Designing a helical binder for a bacterial nucleotidyltransferase domain

The site considered here sets aromatic rings among acidic and basic side chains, so a binder has to cover oily surface while also accommodating charges that are costly to take out of water. The target is a polymerase beta nucleotidyltransferase domain-containing protein from Bacillota. Every structure and outcome below comes from computation, and none from measurement.

Target sequence: MTKTEIENQIRQLLVKYNAEYALLFGSYARGEETENSDVDVVVFGGDGFKKYNIFAFAEDLRQLTGKDVDAFEICEIDKSTPFYDNVIKEGIKIA

Starting binder, a minibinder of 76 residues: QSLNEVVGRFIKAYKEAQESDGSITFEELRQLIIETLEEMKKQSGFLRKMQIDRFLDLIKEDPEDFKEYVNLILNR

This is the structural model for those sequences.
């Protein structure tokens, strides 16, 4: 499955869960992905996004792509950490 | 192996047990998943530990929301 196809699947799931947008990060953001790379994504869920929706989002994306998925909702990330800074710096916005 | 895949296998086994002989209760499912995630956490890096902690928080602190998640997984 291509990066573009993965991005399209993420867009469909954003609609399904009424989320605002996502940041694709990690190897896919850096152009270093292989067929075995994880899909790393942060979701900006917004007011209607339930705590458990991020886990369902991740499972849907895993089933659709056949890849391991690391998904986080933005509120789960400590903004004072280098991890947050790297996600914001390298993340590719998908809406 | 993804976290969701591991948890999903337990949920599927629970469904099969419920359809067969009811040998696994929901509380037993919940405890099995907790124990497995805590063990995986010991061998995990920073990012995986954070994901595990998020799942553990849902499972331990919000059992009704976890039940909703189980229902979502089972109805796929």
């Amino acid at each position: 499955m291509t990066k573009t196809e993965i991005e399209n699947q993420i867009r469909q799931l954003l609609v399904k869960y009424n989320a605002e947008y996502a940041l694709l990060f990690g190897s896919y953001a850096r152009g270093e992905e292989t067929e075995n790379s994880d899909v790393d994504v942060v979701v900006f869920g917004g007011d209607g996004f339930k705590k458990y929706n991020i886990f369902a989002f991740a499972e849907d994306l895993r089933q659709l792509t056949g890849k391991d998925v690391d998904a986080f909702e933005i509120c789960e990330i400590d903004k004072s950490t280098p991890f947050y800074d790297n996600v914001i710096k390298e993340g590719i916005k998908i809406a | 192996q993804s976290l969701n895949e591991v948890v999903g296998r337990f949920i599927k086994a629970y469904k099969e047990a419920q359809e067969s002989d009811g040998s696994i209760t929901f509380e037993e499912l919940r405890q099995l998943i907790i124990e497995t995630l805590e063990e995986m956490k010991k061998q995990s890096g920073f990012l995986r530990k954070m994901q595990i902690d998020r799942f553990l928080d849902l499972i331990k602190e919000d059992p009704e929301d976890f039940k909703e998640y189980v229902n979502l997984i089972l109805n796929r």

In the starting model, the binder's third helix lies along the target's Phe55, Phe72 and Phe83. Its first helix meets the target's Glu59 and Arg62, and its fourth meets the target's Tyr52 and Ala56. Each candidate is made from, and compared with, the best design so far, called the template. Both chains have a phenylalanine at position 55, so take care to tell them apart.

The first candidate has glutamate in place of the binder's Asn4 and serine in place of its Asp62. Asn4 hydrogen-bonds to the backbone of target Phe55 and touches target Glu59, while Asp62 forms a salt bridge with target Lys51. The pair is predicted to be harmless, but no improvement, and the template stays. Glu4 trades the hydrogen bond for a salt bridge with target Arg62, and Ser62 loses hold of the lysine, so gains and losses may cancel.

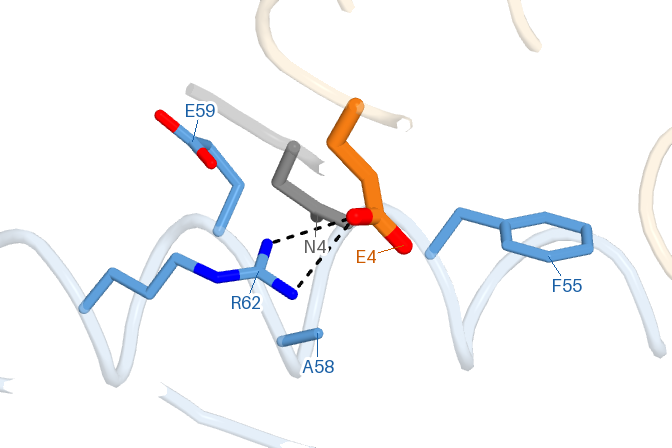
Glutamate in place of binder Asn4 near target Phe55, Glu59 and Arg62, with the old side chain gray, the new one orange and target residues blue. Throughout, dashed lines are the polar contacts of just the one model drawn; a bond that most other predictions lack is treated as absent in the text.

Next comes lysine in place of the binder's Phe55, a third-helix residue that rests against the target's Phe55. The modelled interface deteriorates sharply, and no reliable binding arrangement emerges. The likely reason is that a flexible, charged chain cannot stand in for a flat, nonpolar ring against the target's phenylalanine.

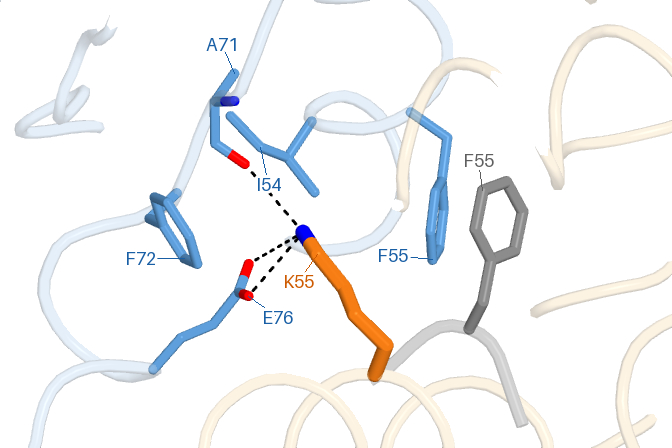
Lysine in place of binder Phe55, with target Ile54, Phe55, Ala71, Phe72 and Glu76.

Another candidate carries histidine in place of binder Leu47, which touches target Phe72 and Phe83, and leucine in place of binder Asp65, which touches target Tyr52. This combination is predicted to be harmful, and the binder's placement becomes uncertain. A polar ring may suit the phenylalanines less well than leucine does, though either mutation could be responsible.

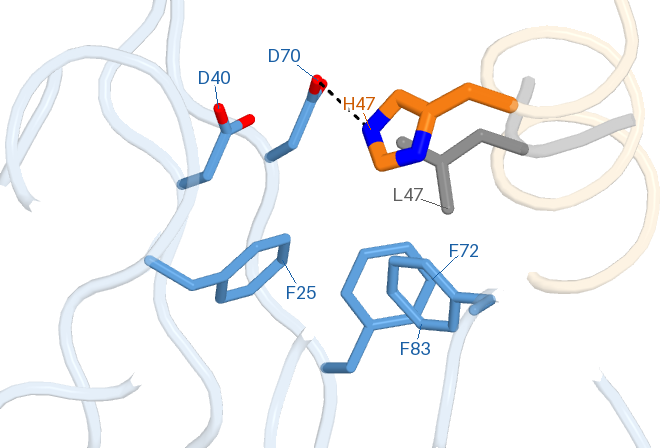
Histidine in place of binder Leu47, with target Phe25, Asp40, Asp70, Phe72 and Phe83.

Now take isoleucine in place of binder Ser2, a neighbor of target Asp68, together with lysine in place of binder Phe55, the partner of the target's Phe55. The predicted harm is large, and the model finds no convincing fit. Since the lysine does similar damage alone, we learn only that isoleucine does not rescue it.

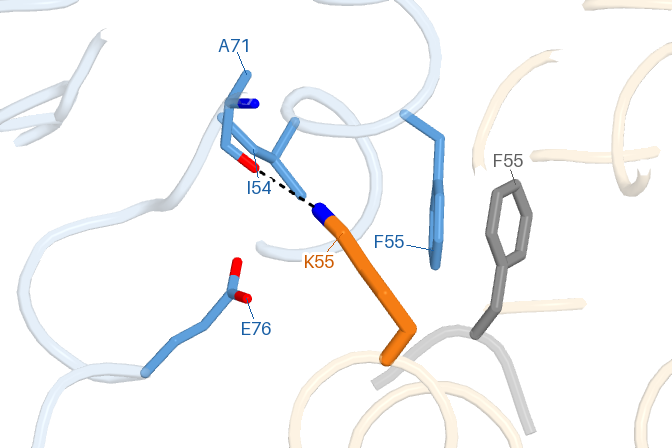
Lysine in place of binder Phe55, with target Ile54, Phe55, Ala71 and Glu76.

The following candidate has asparagine in place of binder Arg48, which only grazes target Asp70, and aspartate in place of binder Phe55, whose ring meets the target's Phe55. The modelled interface deteriorates severely, leaving no dependable structure. The asparagine may contribute, but the result fits the idea that binder position 55 needs a nonpolar surface and suits neither charge.

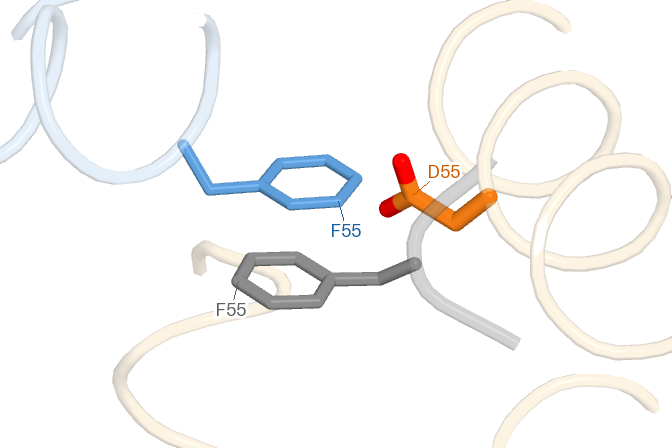
Aspartate in place of binder Phe55, beside target Phe55.

Consider lysine in place of binder Glu5 and tryptophan in place of binder Tyr69. The glutamate touches target Arg62 and lies near the like-charged target Asp68, and the tyrosine rests on target Phe55 and Ala56. Together the mutations are predicted to be harmful, and the binder has no well-defined position. Lysine might repel the arginine, or the larger ring might crowd the target helix; this candidate cannot distinguish the two.

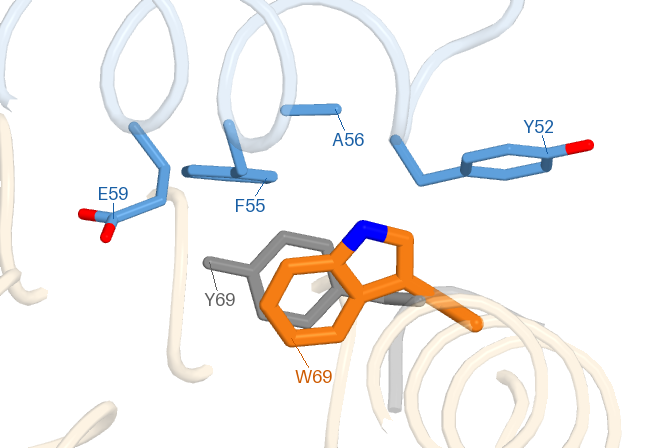
Tryptophan in place of binder Tyr69, with the variant laid onto the template's pose near target Tyr52, Phe55, Ala56 and Glu59.

The next pair is tyrosine in place of binder Asn4, which contacts target Phe55 and Glu59, and threonine in place of binder Arg76. That terminal arginine forms a salt bridge with target Asp60 and a hydrogen bond to the backbone of target Ala56, close to the positive target Lys16. The modelled interface is about as good as before, so the template is retained. Tyr4 lies against target Phe55, Ala58 and Glu59, and Thr76 makes no lasting contact. Binder Arg48 gains salt bridges with target Asp38 and Asp70, which, with the tyrosine's packing, may offset the loss.

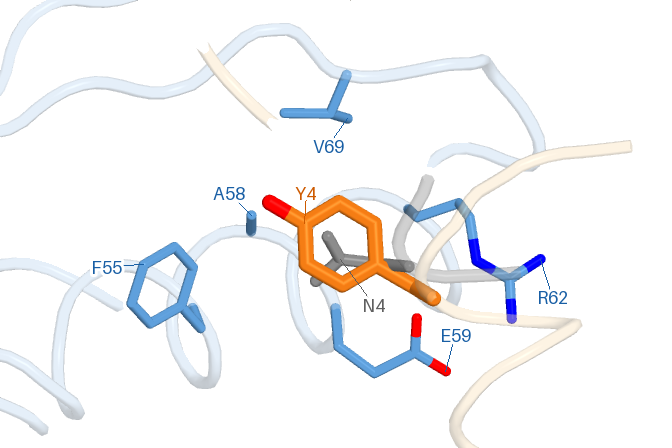
Tyrosine in place of binder Asn4, with target Phe55, Ala58, Glu59, Arg62 and Val69.

We turn to phenylalanine in place of binder Gln51 and glutamate in place of binder Leu72. The glutamine hydrogen-bonds to target Asp70 and touches target Phe72, while the leucine lies against target Tyr52. The modelled interface improves greatly, and this candidate becomes the template, with both mutations carried forward.

The new ring fits among target Phe55, Ala58, Asp70, Ala71 and Phe72, whereas Glu72 only brushes the target. Binder Leu47 now also reaches target Phe25 and Asp40. Filling a largely nonpolar space between helix and strand is the likeliest source of the gain, although the phenylalanine is never tested alone.

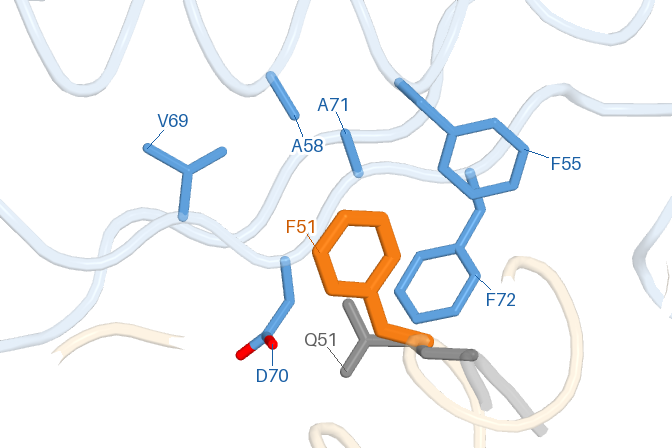
Phenylalanine in place of binder Gln51, with target Phe55, Ala58, Val69, Asp70, Ala71 and Phe72.

The subsequent candidate has isoleucine in place of binder Arg54, which lies along target Phe55 and Glu76, and glutamine in place of binder Ile73, which is scarcely in reach of target Glu59. The predicted effect is harmful. Ile54 meets target Phe72, Glu76 and Ile77, and Gln73 has no stable partner. The binder shifts, and its Leu47 leaves target Phe25 and Asp40. Arginine's long chain and positive tip may better suit a spot between a ring and an acid.

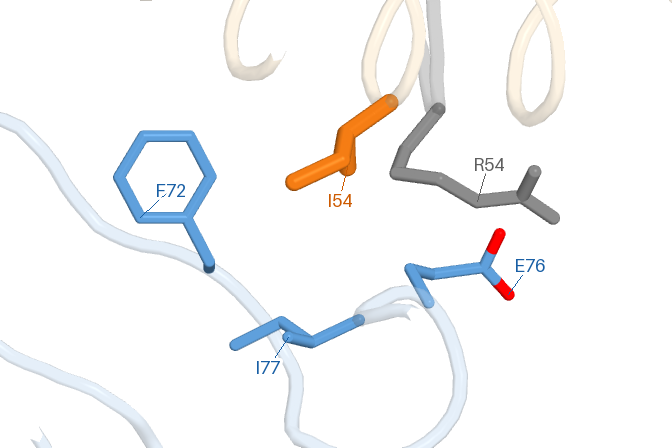
Isoleucine in place of binder Arg54, with the old binder laid onto the new pose near target Phe72, Glu76 and Ile77.

A single mutation follows, valine in place of Gly8, a residue of the binder's first helix with no consistent target contact. It is predicted to be helpful and joins the template. Val8 rests against target Glu59, taking over a contact from binder Asn4. It probably fills space that glycine leaves empty, and replacing so flexible a residue may also steady the helix.

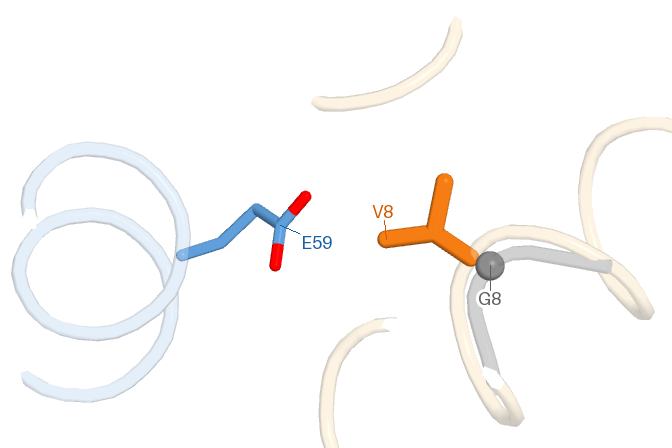
Valine in place of binder Gly8, beside target Glu59.

Next is aspartate in place of binder Arg76, which in this template pairs with target Asp60, hydrogen-bonds to target Tyr17 and the backbone of Ala56, and sits near target Lys16. The modelled interface deteriorates markedly, and no trustworthy complex is found. Neutral threonine is tolerated here in an earlier template, alongside another mutation, so losing the arginine may not be the whole cause. A negative charge facing target Asp60 plausibly adds repulsion.

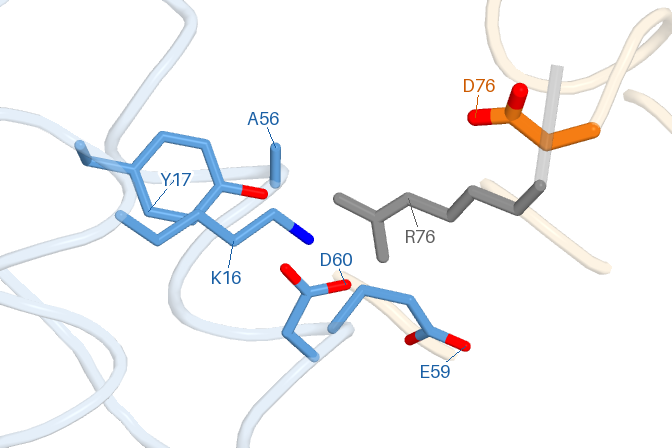
Aspartate in place of binder Arg76, with target Lys16, Tyr17, Ala56, Glu59 and Asp60.

Another candidate combines lysine in place of binder Phe55, still set against the target's Phe55, with phenylalanine in place of binder Leu58, which touches target Lys51, Tyr52 and Phe55. It is predicted to be very harmful, with no clear binding arrangement. A ring added one helical turn away evidently does not make up for the lysine, and its own effect remains unknown.

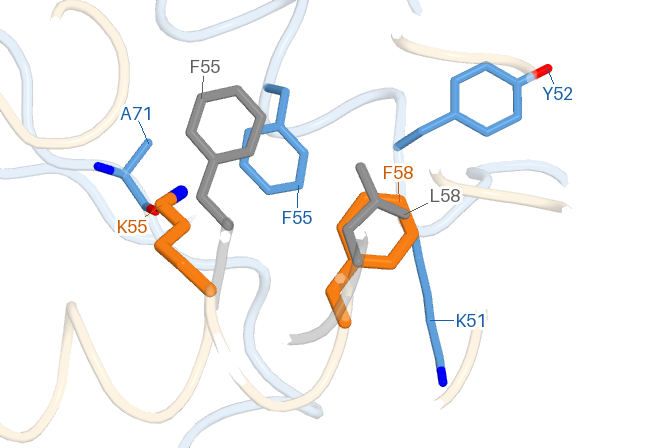
Phenylalanine in place of binder Leu58 and lysine in place of binder Phe55, with target Lys51, Tyr52, Phe55 and Ala71.

Now consider lysine in place of binder Leu47, which contacts target Phe25, Asp40 and Phe83, and leucine in place of binder Asp65, which skims target Lys51 and Tyr52. The modelled interface deteriorates a great deal. Lys47 forms a salt bridge with target Asp40 but loses target Phe25. Leu65 settles against target Lys51 and Tyr52, while binder Asp62 loses its salt bridge to that lysine. Position 47 may prefer a nonpolar side chain, but both of its variants come with Leu65, which could equally be at fault.

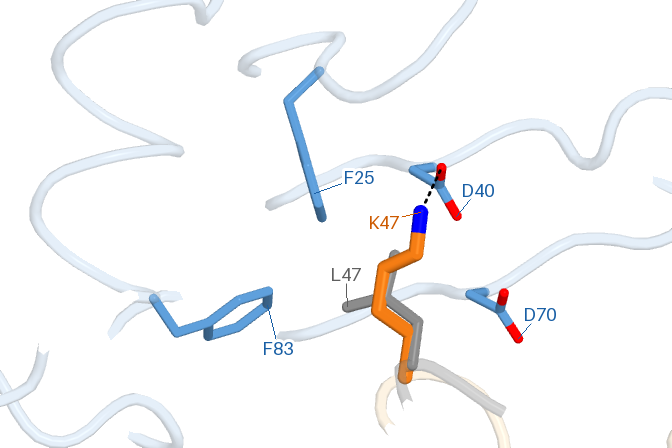
Lysine in place of binder Leu47, with target Phe25, Asp40, Asp70 and Phe83.

The next mutations are histidine in place of binder Glu5, which lies against target Arg62, and arginine in place of binder Lys12, which has no regular target partner. The pair is predicted to be strongly harmful, and the binder cannot be placed with confidence. Because the change at position 12 is conservative, suspicion falls on removing the acid beside the target's arginine, though this is not isolated.

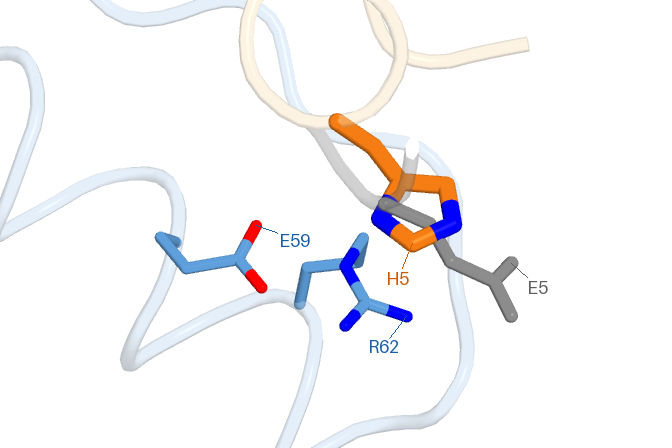
Histidine in place of binder Glu5, with target Glu59 and Arg62.

Then comes aspartate in place of binder Glu5, the neighbor of target Arg62, with histidine in place of binder Phe46, which touches target Phe83. Here the modelled interface deteriorates. Asp5 forms a salt bridge with the arginine, but His46 no longer stays against the target. The lost ring contact is the more apparent cost, although the shorter acid may also matter.

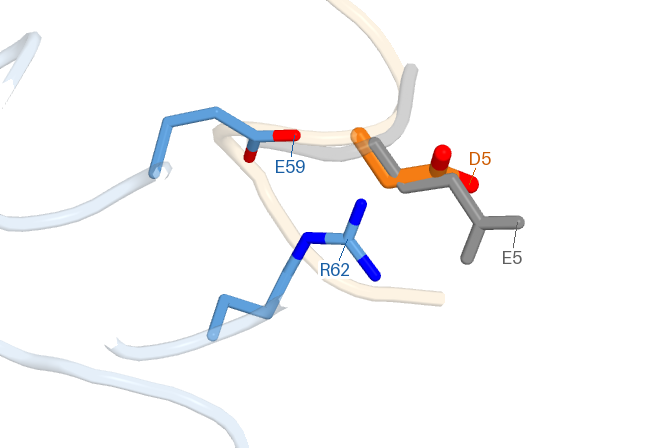
Aspartate in place of binder Glu5, with target Glu59 and Arg62.

A further candidate has proline in place of binder Leu3, which makes no persistent target contact, and leucine in place of binder Met50, which lies on target Phe72 and Phe83. The combination is predicted to be helpful, and both mutations enter the template. Leu50 keeps the same partners, Pro3 stays clear of the target, and binder Asn4 regains its hydrogen bond to the backbone of target Phe55. Leucine is less flexible than methionine, and proline often suits the start of a helix, so either might help hold the binder in shape.

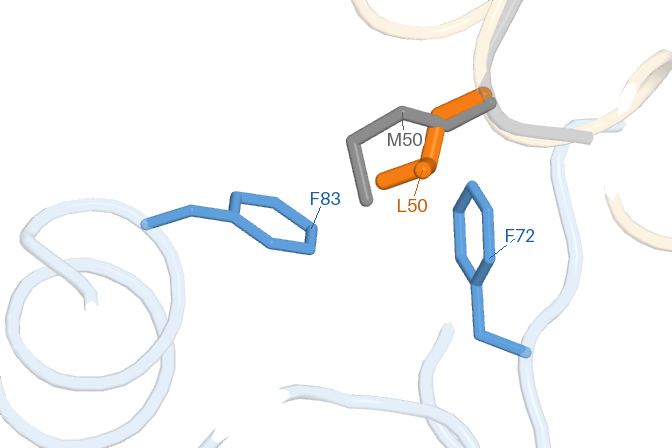
Leucine in place of binder Met50, with target Phe72 and Phe83.

Take also tyrosine in place of Arg30, in the binder's second helix and out of contact with the target. The mutation is predicted to be harmful. Tyr30 does not reach the target either, and small changes occur elsewhere, including loss of a salt bridge between binder Asp57 and target Lys51. The contacts offer no clear explanation.

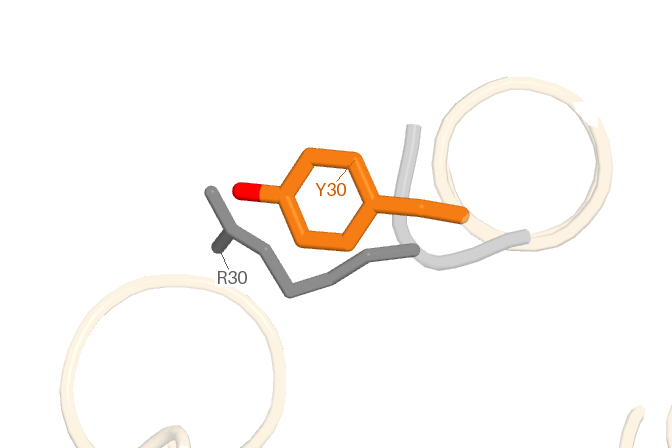
Tyrosine in place of binder Arg30, with no target residue close enough to be drawn.

The best design overall is therefore the template carrying Pro3, Val8, Leu50, Phe51 and Glu72. Its interface is predicted with confidence and is far better than the starting one in the model, though whether it really binds is unknown.

Final binder: QSPNEVVVRFIKAYKEAQESDGSITFEELRQLIIETLEEMKKQSGFLRKLFIDRFLDLIKEDPEDFKEYVNEILNR

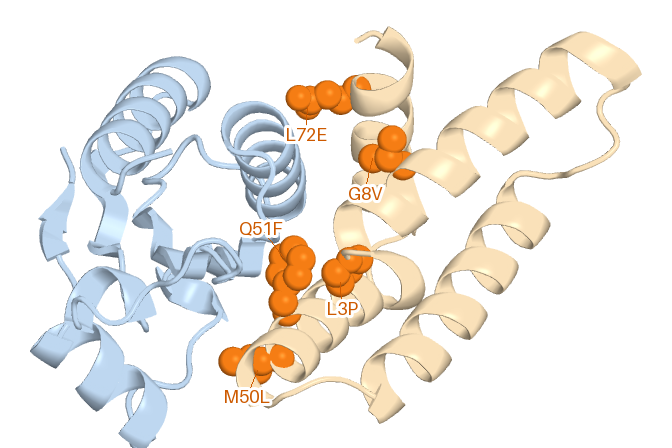
The final complex, with the target pale blue, the binder pale orange and the side chains that differ from the start as orange spheres.

What the predictions favor for this target is a nonpolar face on the binder's third helix. Binder Phe55 against the target's Phe55 has the firmest support, and Phe51, reaching between target Phe55 and Phe72, accompanies the largest gain. Binder Phe46, Leu47 and Leu50 extend this face over target Phe83, while binder Leu58 and Tyr69 cover target Tyr52 and Phe55. On the first helix, valine is preferred to glycine at position 8, beside target Glu59.

Around that face, the predictions favor complementary charges: binder Arg76 by target Asp60 and, less certainly, binder Glu5 by target Arg62 and binder Arg54 by target Glu76. Binder position 4 appears tolerant. Avoid a charge at binder position 55 and an acid at 76, and be wary of polar replacements at 46 and 47, since a new salt bridge is no guarantee of a better modelled interface.